Varying a nanobody against a Bacteroidota DUF7660 protein

The target, a DUF7660 domain-containing protein or possibly one domain of it: MGNNTLPEEVTDRKSFVEFCNSLRTEFNADNDSWKNNTLSTFLEALESYANDIQGYYNNNHLGINADIPTWRTFAAILRGASIYE

The starting nanobody: DVQLVESGGGLVQPGGSLRLSCAYSGSVSLIEFMDWYRQAPGKERELVAGIFLFFGDDADSTNYADSVKGRFTISRDSAKNTVYLQMNSLKPEDTAVYYCNAKYFKRSGEKKYWGQGTQVTVSS

Co-folded model of the target and the binder:
Amino acid sequence: MGNNTLPEEVTDRKSFVEFCNSLRTEFNADNDSWKNNTLSTFLEALESYANDIQGYYNNNHLGINADIPTWRTFAAILRGASIYE
Amino acid sequence: DVQLVESGGGLVQPGGSLRLSCAYSGSVSLIEFMDWYRQAPGKERELVAGIFLFFGDDADSTNYADSVKGRFTISRDSAKNTVYLQMNSLKPEDTAVYYCNAKYFKRSGEKKYWGQGTQVTVSS
Repeated sequence: MGNNTLPEEVTDRKSFVEFCNSLRTEFNADNDSWKNNTLSTFLEALESYANDIQGYYNNNHLGINADIPTWRTFAAILRGASIYE
Repeated sequence: DVQLVESGGGLVQPGGSLRLSCAYSGSVSLIEFMDWYRQAPGKERELVAGIFLFFGDDADSTNYADSVKGRFTISRDSAKNTVYLQMNSLKPEDTAVYYCNAKYFKRSGEKKYWGQGTQVTVSS
């Protein structure tokens, strides 16, 4: 359960697979952090979070461009979708 | 829910350094962004530094108020669930209560959690 659910450590396909395993493990442990705990609510949140996130980066004065596809960006969107309500 | 505990404040001479810590606990996987704010007597609370935890310490993932750029550094130790504010070259104008803030994004805005604050006093 260590830090494997942190998108910042996701830099390649292998670490993305490890990240996904950590997300699944967290979900199965009945973690309160998963506000979207059905497939339907998670997919809806994935769409909304991915659509909204550039605005959050901009509003917090971050230099992150969500349109650049990276393994870390994909991990961050998955992580955010678990809690985005 | 999320609990935040600040520490590391104190009295320091001008030009000195302090490192503030903010330990976070509870529903820690909810936390997306952490900020340090400060409030001097008679002034409004102002943002000092922030970090997007999903991307870590990268320059693109942090921001700083102009008044502290080059002097203060925000960082994170994920193994300890702690965010730091390293404050160098301190000035009397930095005297304030420093607050840790954690937040996550919602469609309706942001959900924020606040610590109790830690006093930093820069004086001869």

The site is largely helical, with loops at its edges. The binder's CDR1 lies by the target's S33, Y49, N60 and I83. CDR2 sets F52, F54 and F55 against a mostly nonpolar surface that includes the target's P7, Y57, L62, I64 and A76, while CDR3 reaches the target's I53, Y56 and C-terminal Y84 and E85. Numbering is sequential along each chain and follows no antibody scheme. All structures and outcomes here are computed predictions, and none comes from an experiment. Every change is in the binder, and each variant is compared with the current lead, initially the starting nanobody.

The first variant is E32G/L53I/F55Y/F105P. E32 hydrogen-bonds to the target's Y49 and touches I83, L53 grazes its E8, F55 lies against its I64, R72, T73 and A76, and F105 rests on its I53 and Y56. The variant ranks worse. G32 has no steady contact, the new isoleucine still only grazes, and Y55 gains a hydrogen bond to the target's T73. P105 meets the target's Y49, Y56 and Y84 but leaves I53. No single change can be blamed.

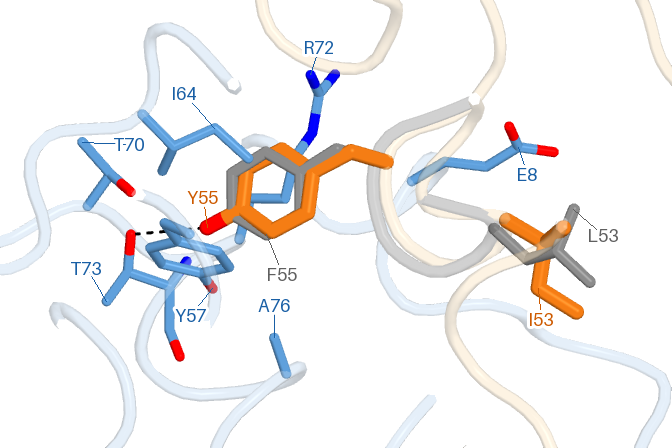
F55Y and L53I near the target's E8, I64, R72, T73 and A76, with old side chains gray, new ones orange and target residues blue. Dashes in these pictures mark polar contacts in a single prediction; the text follows the consensus of the predictions, so the two can differ.

E32N shortens and neutralizes the side chain that meets the target's Y49 and I83. It ranks about the same, and the lead stays. N32 only brushes Y49, while the binder's Y104 and E110 form hydrogen bonds elsewhere. Either the glutamate contributes little or those gains offset its loss.

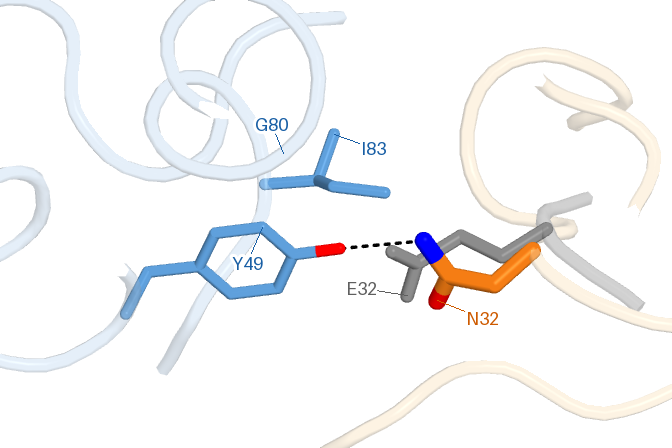
E32N beside the target's Y49, G80 and I83.

S29Y puts a ring in place of a serine that hydrogen-bonds to the target's S33. The ranking holds level, so the serine stays. Y29 lies against the target's S33 and I83, apparently an even trade of a hydrogen bond for packing.

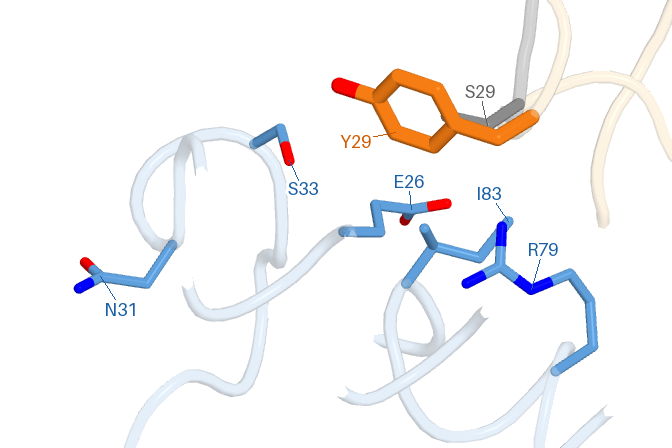
S29Y with the target's E26, S33, R79 and I83.

F33I replaces a ring that touches the target's N60 and L62. This ranks better and becomes the current lead. I33 keeps only the N60 contact, but the binder's F55 now reaches the target's P7, F105 reaches Y84, and E110 hydrogen-bonds to N60. A smaller side chain may let the surrounding loops settle more favorably.

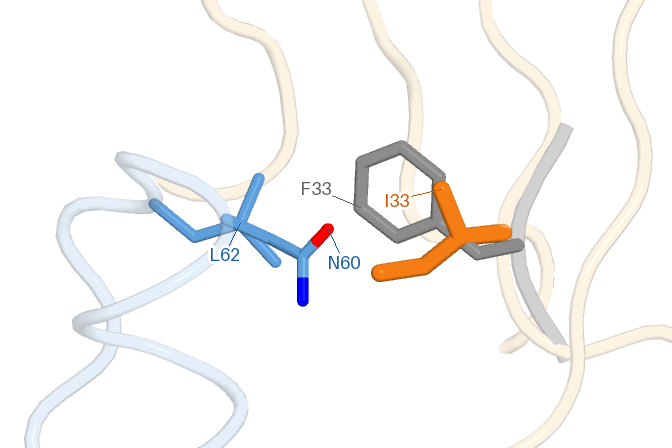
F33I next to the target's N60 and L62.

F105L alters the CDR3 ring that now sits among the target's I53, Y56 and Y84. The result ranks worse. Leucine keeps Y56 and Y84 but loses I53, and the binder's K106 gives up its backbone hydrogen bond to Y56. The binder's E32 and I33 pick up contacts with that tyrosine, evidently without compensating. The larger, flat ring probably fills this aromatic hollow more completely.

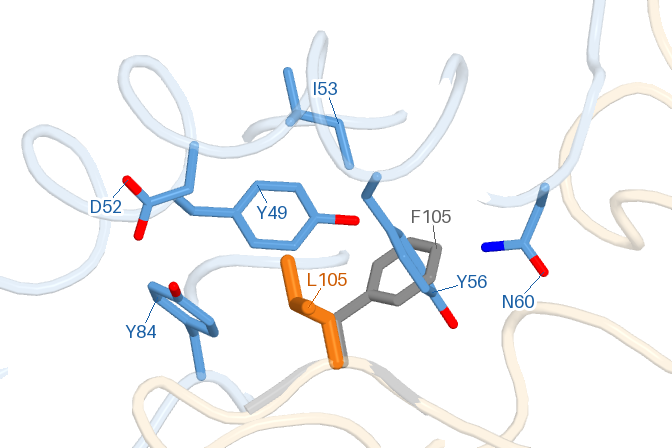
F105L among the target's Y49, I53, Y56 and Y84.

S29N/E32Y/G56L/D58G spans CDR1 and CDR2. S29 by now only skims the target's E26 and I83, and E32 meets its Y49 and I83. The G56 backbone hydrogen-bonds to the target's E8, and D58 forms a salt bridge with its R72. This variant ranks far worse, and its position on the target cannot be predicted reliably. Removing the salt bridge or crowding the glycine's place could each contribute, but the effects cannot be separated.

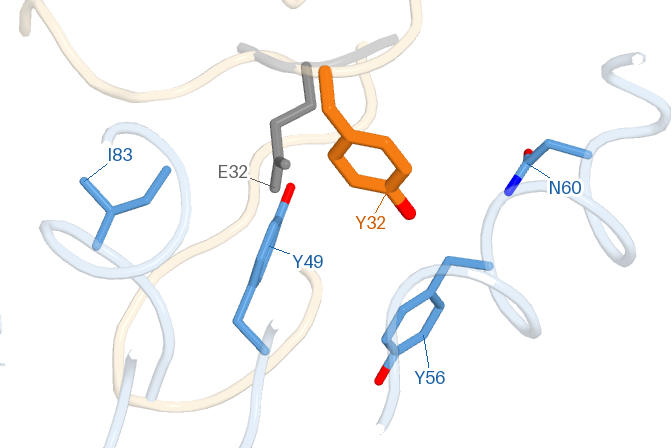
E32Y, laid onto the earlier design's pose, near the target's Y49, Y56, N60 and I83.

G56S adds a small side chain to the glycine whose backbone bonds to the target's E8. It ranks worse. Serine keeps that bond and adds its own to E8, while the binder's D57 now pairs with the target's R72 but also comes close to the like-charged E8. That repulsion, or a loop shape that suits glycine, may outweigh the extra bonds.

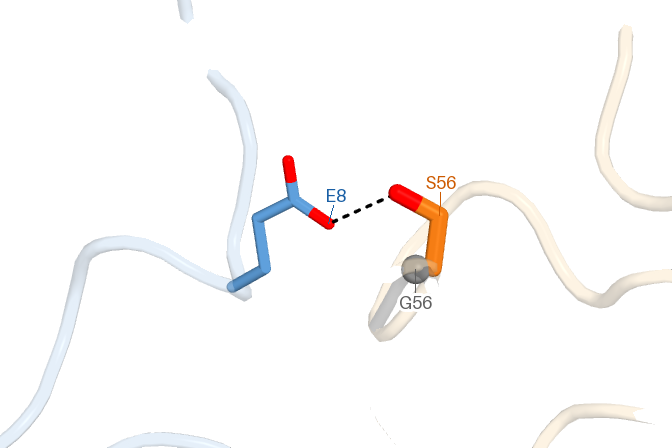
G56S beside the target's E8.

Y104R changes a CDR3 tyrosine with no steady contact on the target. The variant ranks better and takes over as the current lead, with I33 retained. R104 hydrogen-bonds to the backbone of the target's I83 and forms a salt bridge with E85. A long, positive hydrogen-bond donor plausibly suits this acidic end of the chain.

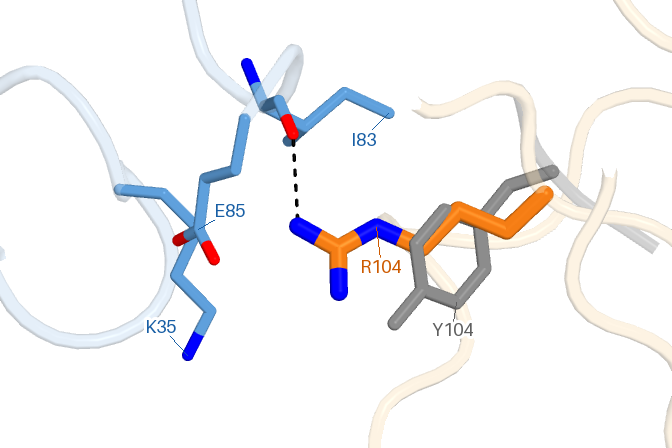
Y104R with the target's K35, I83 and E85.

E110A trims a glutamate that touches the target's Y56 and hydrogen-bonds to its N60. The ranking is essentially unchanged, and the lead keeps E110. Alanine makes no steady contact and the binder's K103 also lets go of N60, while the binder's D60 gains a salt bridge with the target's R72. The lost bonds may be too exposed to water to be worth much.

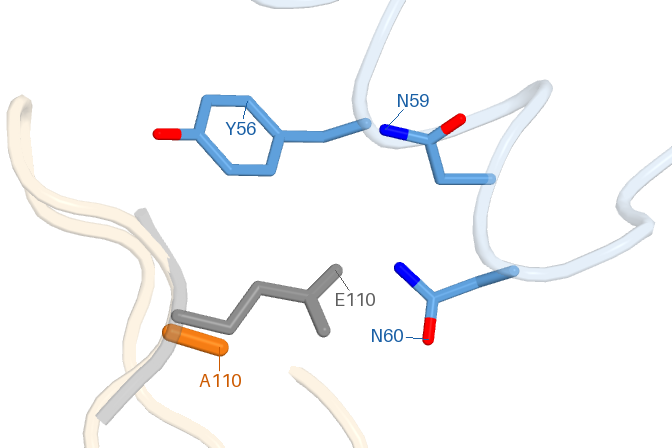
E110A near the target's Y56, N59 and N60.

L30F/F54G/F105P/K106R involves all three loops. L30 touches the target's K35 and I83, and F54 covers its P7, A76 and R79 while pairing backbone to backbone with E8. F105 sits among the target's Y49, I53, Y56 and Y84, and the K106 backbone bonds to that Y56. The combination ranks far worse, with no dependable model of the complex. Losing two well-packed rings is a likely cause, though neither loss is isolated here.

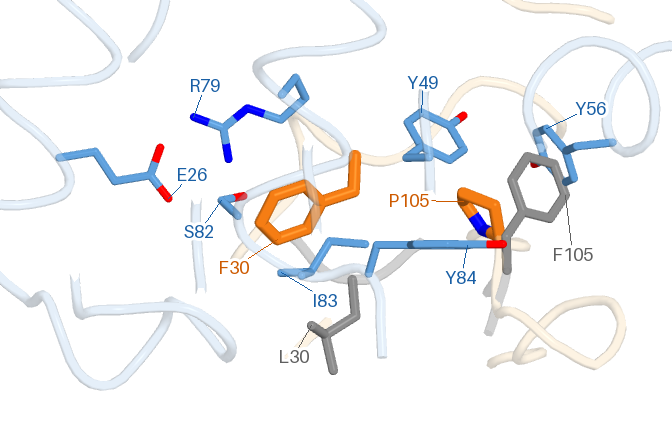
F105P and L30F with the target's Y49, Y56, R79, I83 and Y84.

Next comes S29R/I33H/R104H/K106R. S29 lightly brushes the target's E26, S33 and I83, and I33 touches its N60. R104 engages the target's I83 backbone and E85, and K106 has its backbone bond to Y56. This ranks better, and all four changes pass into the current lead.

R29 forms a salt bridge with the target's E26, hydrogen-bonds to S82 and the S33 backbone, and lies along N4 and R79, bonding to the latter through its own backbone despite their like charges. H33 touches the target's N60 and L62. H104 keeps the I83 backbone bond but now simply rests against E85, and R106 adds an E85 contact to its backbone bond. The R29 network is the most conspicuous gain, but the credit belongs to the set.

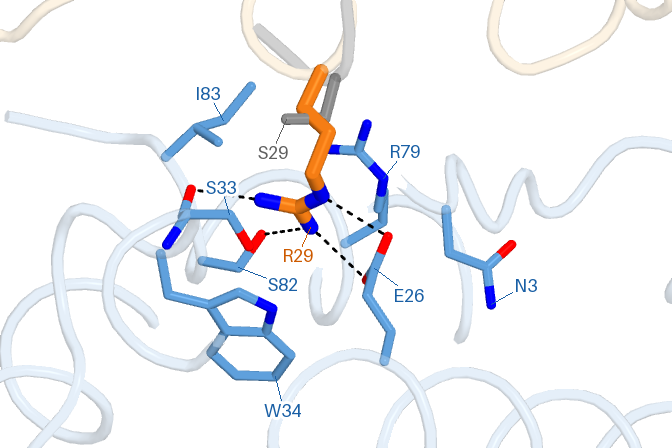
S29R among the target's E26, S33, R79, S82 and I83.

L30R introduces a charge where leucine rests against the target's K35 and I83. It ranks worse. R30 loses that packing and sits near the positive K35, and the binder's R29 and F54 shed some contacts too. Charge repulsion in place of a nonpolar fit is the likely explanation.

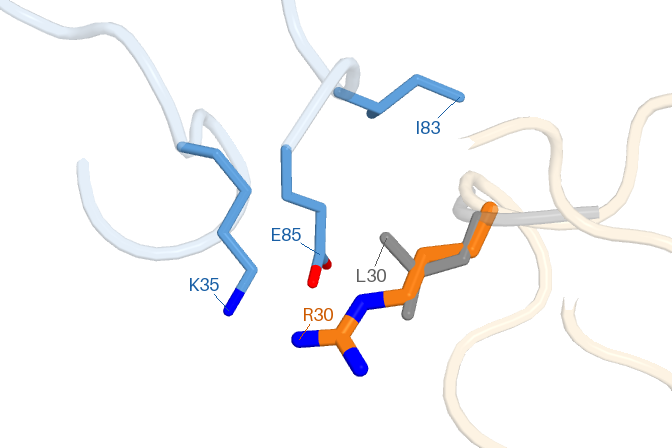
L30R beside the target's K35, I83 and E85.

F55Y, now on its own, adds a hydroxyl to the ring lying against the target's P7, I64, R72 and A76. It ranks level with the lead, which keeps phenylalanine. Y55 touches the same residues and makes no hydrogen bond this time, suggesting that the ring does the work.

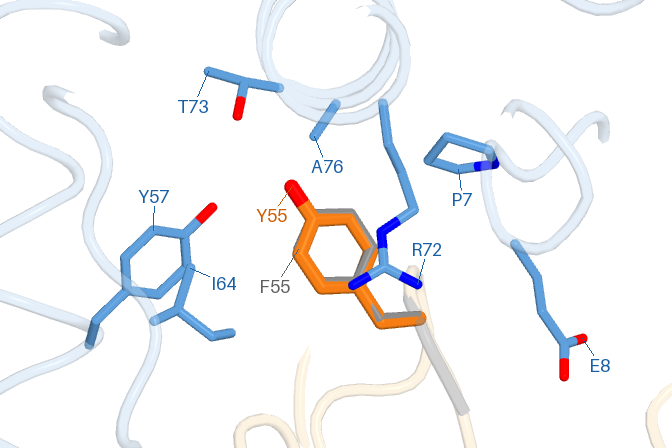
F55Y with the target's P7, I64, R72, T73 and A76.

G109S alters a CDR3 glycine that just grazes the target's Y56. The ranking scarcely moves, and glycine stays. S109 has no steady contact, and the binder's E110 comes away from the target's Y56 and N60, again implying that this stretch contributes little.

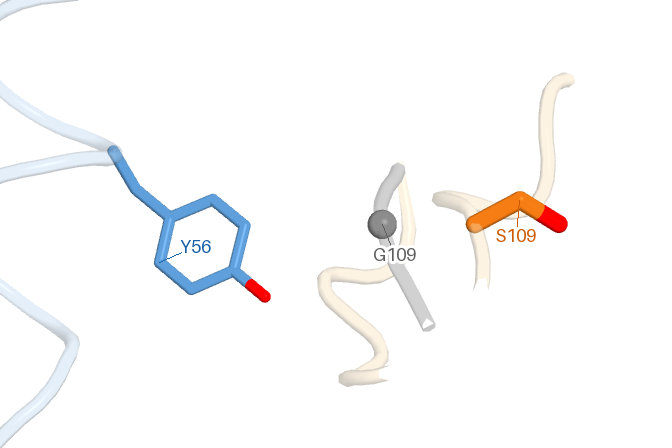
G109S near the target's Y56.

H33R places a long, charged side chain where histidine touches the target's N60 and L62. This variant ranks far worse. R33 hydrogen-bonds to both the side chain and backbone of N60 but leaves L62. The binder's F52 also loses the target's I64, F54 loses L6, and R29 loses N4. Leaving L62 is unlikely to explain it alone, since isoleucine did so too. More probably, arginine's length and charge fit poorly here and disturb the neighboring packing.

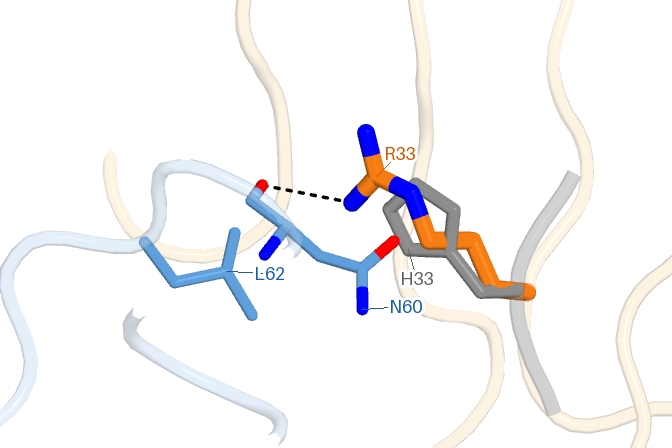
H33R next to the target's N60 and L62.

E110A returns in the current lead, where the glutamate again touches the target's Y56 and bonds to its N60. It ranks about the same and is not carried forward. A110 only skims Y56, and the binder's K103 again loses its bond to N60, so these polar contacts look dispensable in both backgrounds.

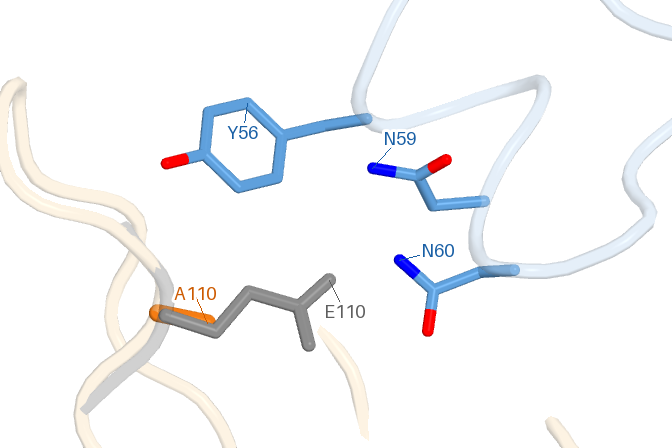
E110A with the target's Y56, N59 and N60.

R29Y/L30P/F52H/F55P changes CDR1 and CDR2 together. R29 holds its network around the target's E26, and L30 touches its K35 and I83. F52 lies on the target's Y57, L62 and I64, and F55 on its P7, I64, R72 and A76. The variant ranks far worse, and no trustworthy placement emerges. Lost interactions and two loop-constraining prolines could all contribute.

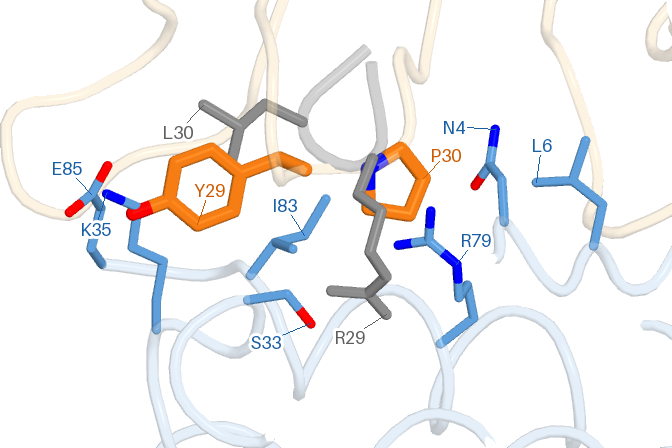
R29Y and L30P, laid onto the earlier design's pose, near the target's N4, S33, K35, R79 and I83.

The best design overall is therefore the lead produced by S29R/I33H/R104H/K106R, which differs from the start by S29R/F33H/Y104H/K106R. It ranks far better than the starting nanobody, and its interface is predicted with confidence.

Its sequence: DVQLVESGGGLVQPGGSLRLSCAYSGSVRLIEHMDWYRQAPGKERELVAGIFLFFGDDADSTNYADSVKGRFTISRDSAKNTVYLQMNSLKPEDTAVYYCNAKHFRRSGEKKYWGQGTQVTVSS

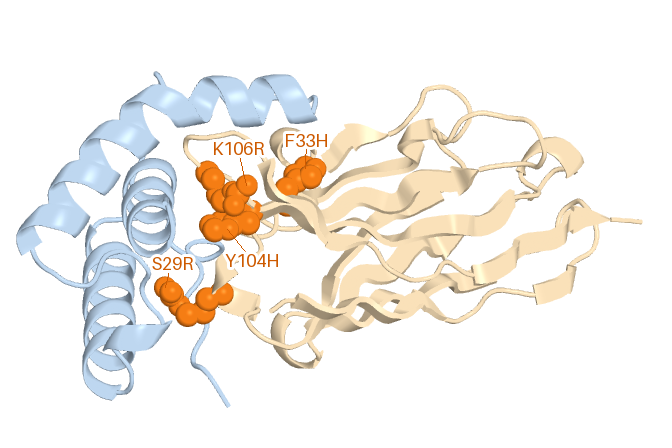
The whole final complex, with the target pale blue, the binder pale orange and the side chains that differ from the start as orange spheres.

Against this target, the predictions favor a binder with aromatic packing and well-placed polar residues around it. Phenylalanine is preferred to leucine at binder position 105, against the target's I53 and Y56. The rings at binder positions 52, 54 and 55 cover the surface from the target's P7 and A76 to Y57 and I64. Tyrosine serves equally at 55, while 52 and 54 were changed only in combinations. The predictions also favor leucine at 30, glycine at 56, and a compact, uncharged residue at 33, either isoleucine or, within its set of changes, histidine.

Among the polar positions, binder residue 104 does well with a donor that reaches the target's I83 backbone. Arginine at 29, facing the target's E26, and at 106, beside E85, belong to the best combination, though neither was tried alone. The binder's D58, R76 and R107 pair with the target's R72, E8 and E44, respectively, but their individual worth is unknown. Binder positions 32, 109 and 110 tolerate the single changes tried. The predictions argue against arginine at 30 or 33, against combinations that strip out the packed rings, and against assuming that an added hydrogen bond makes a better design.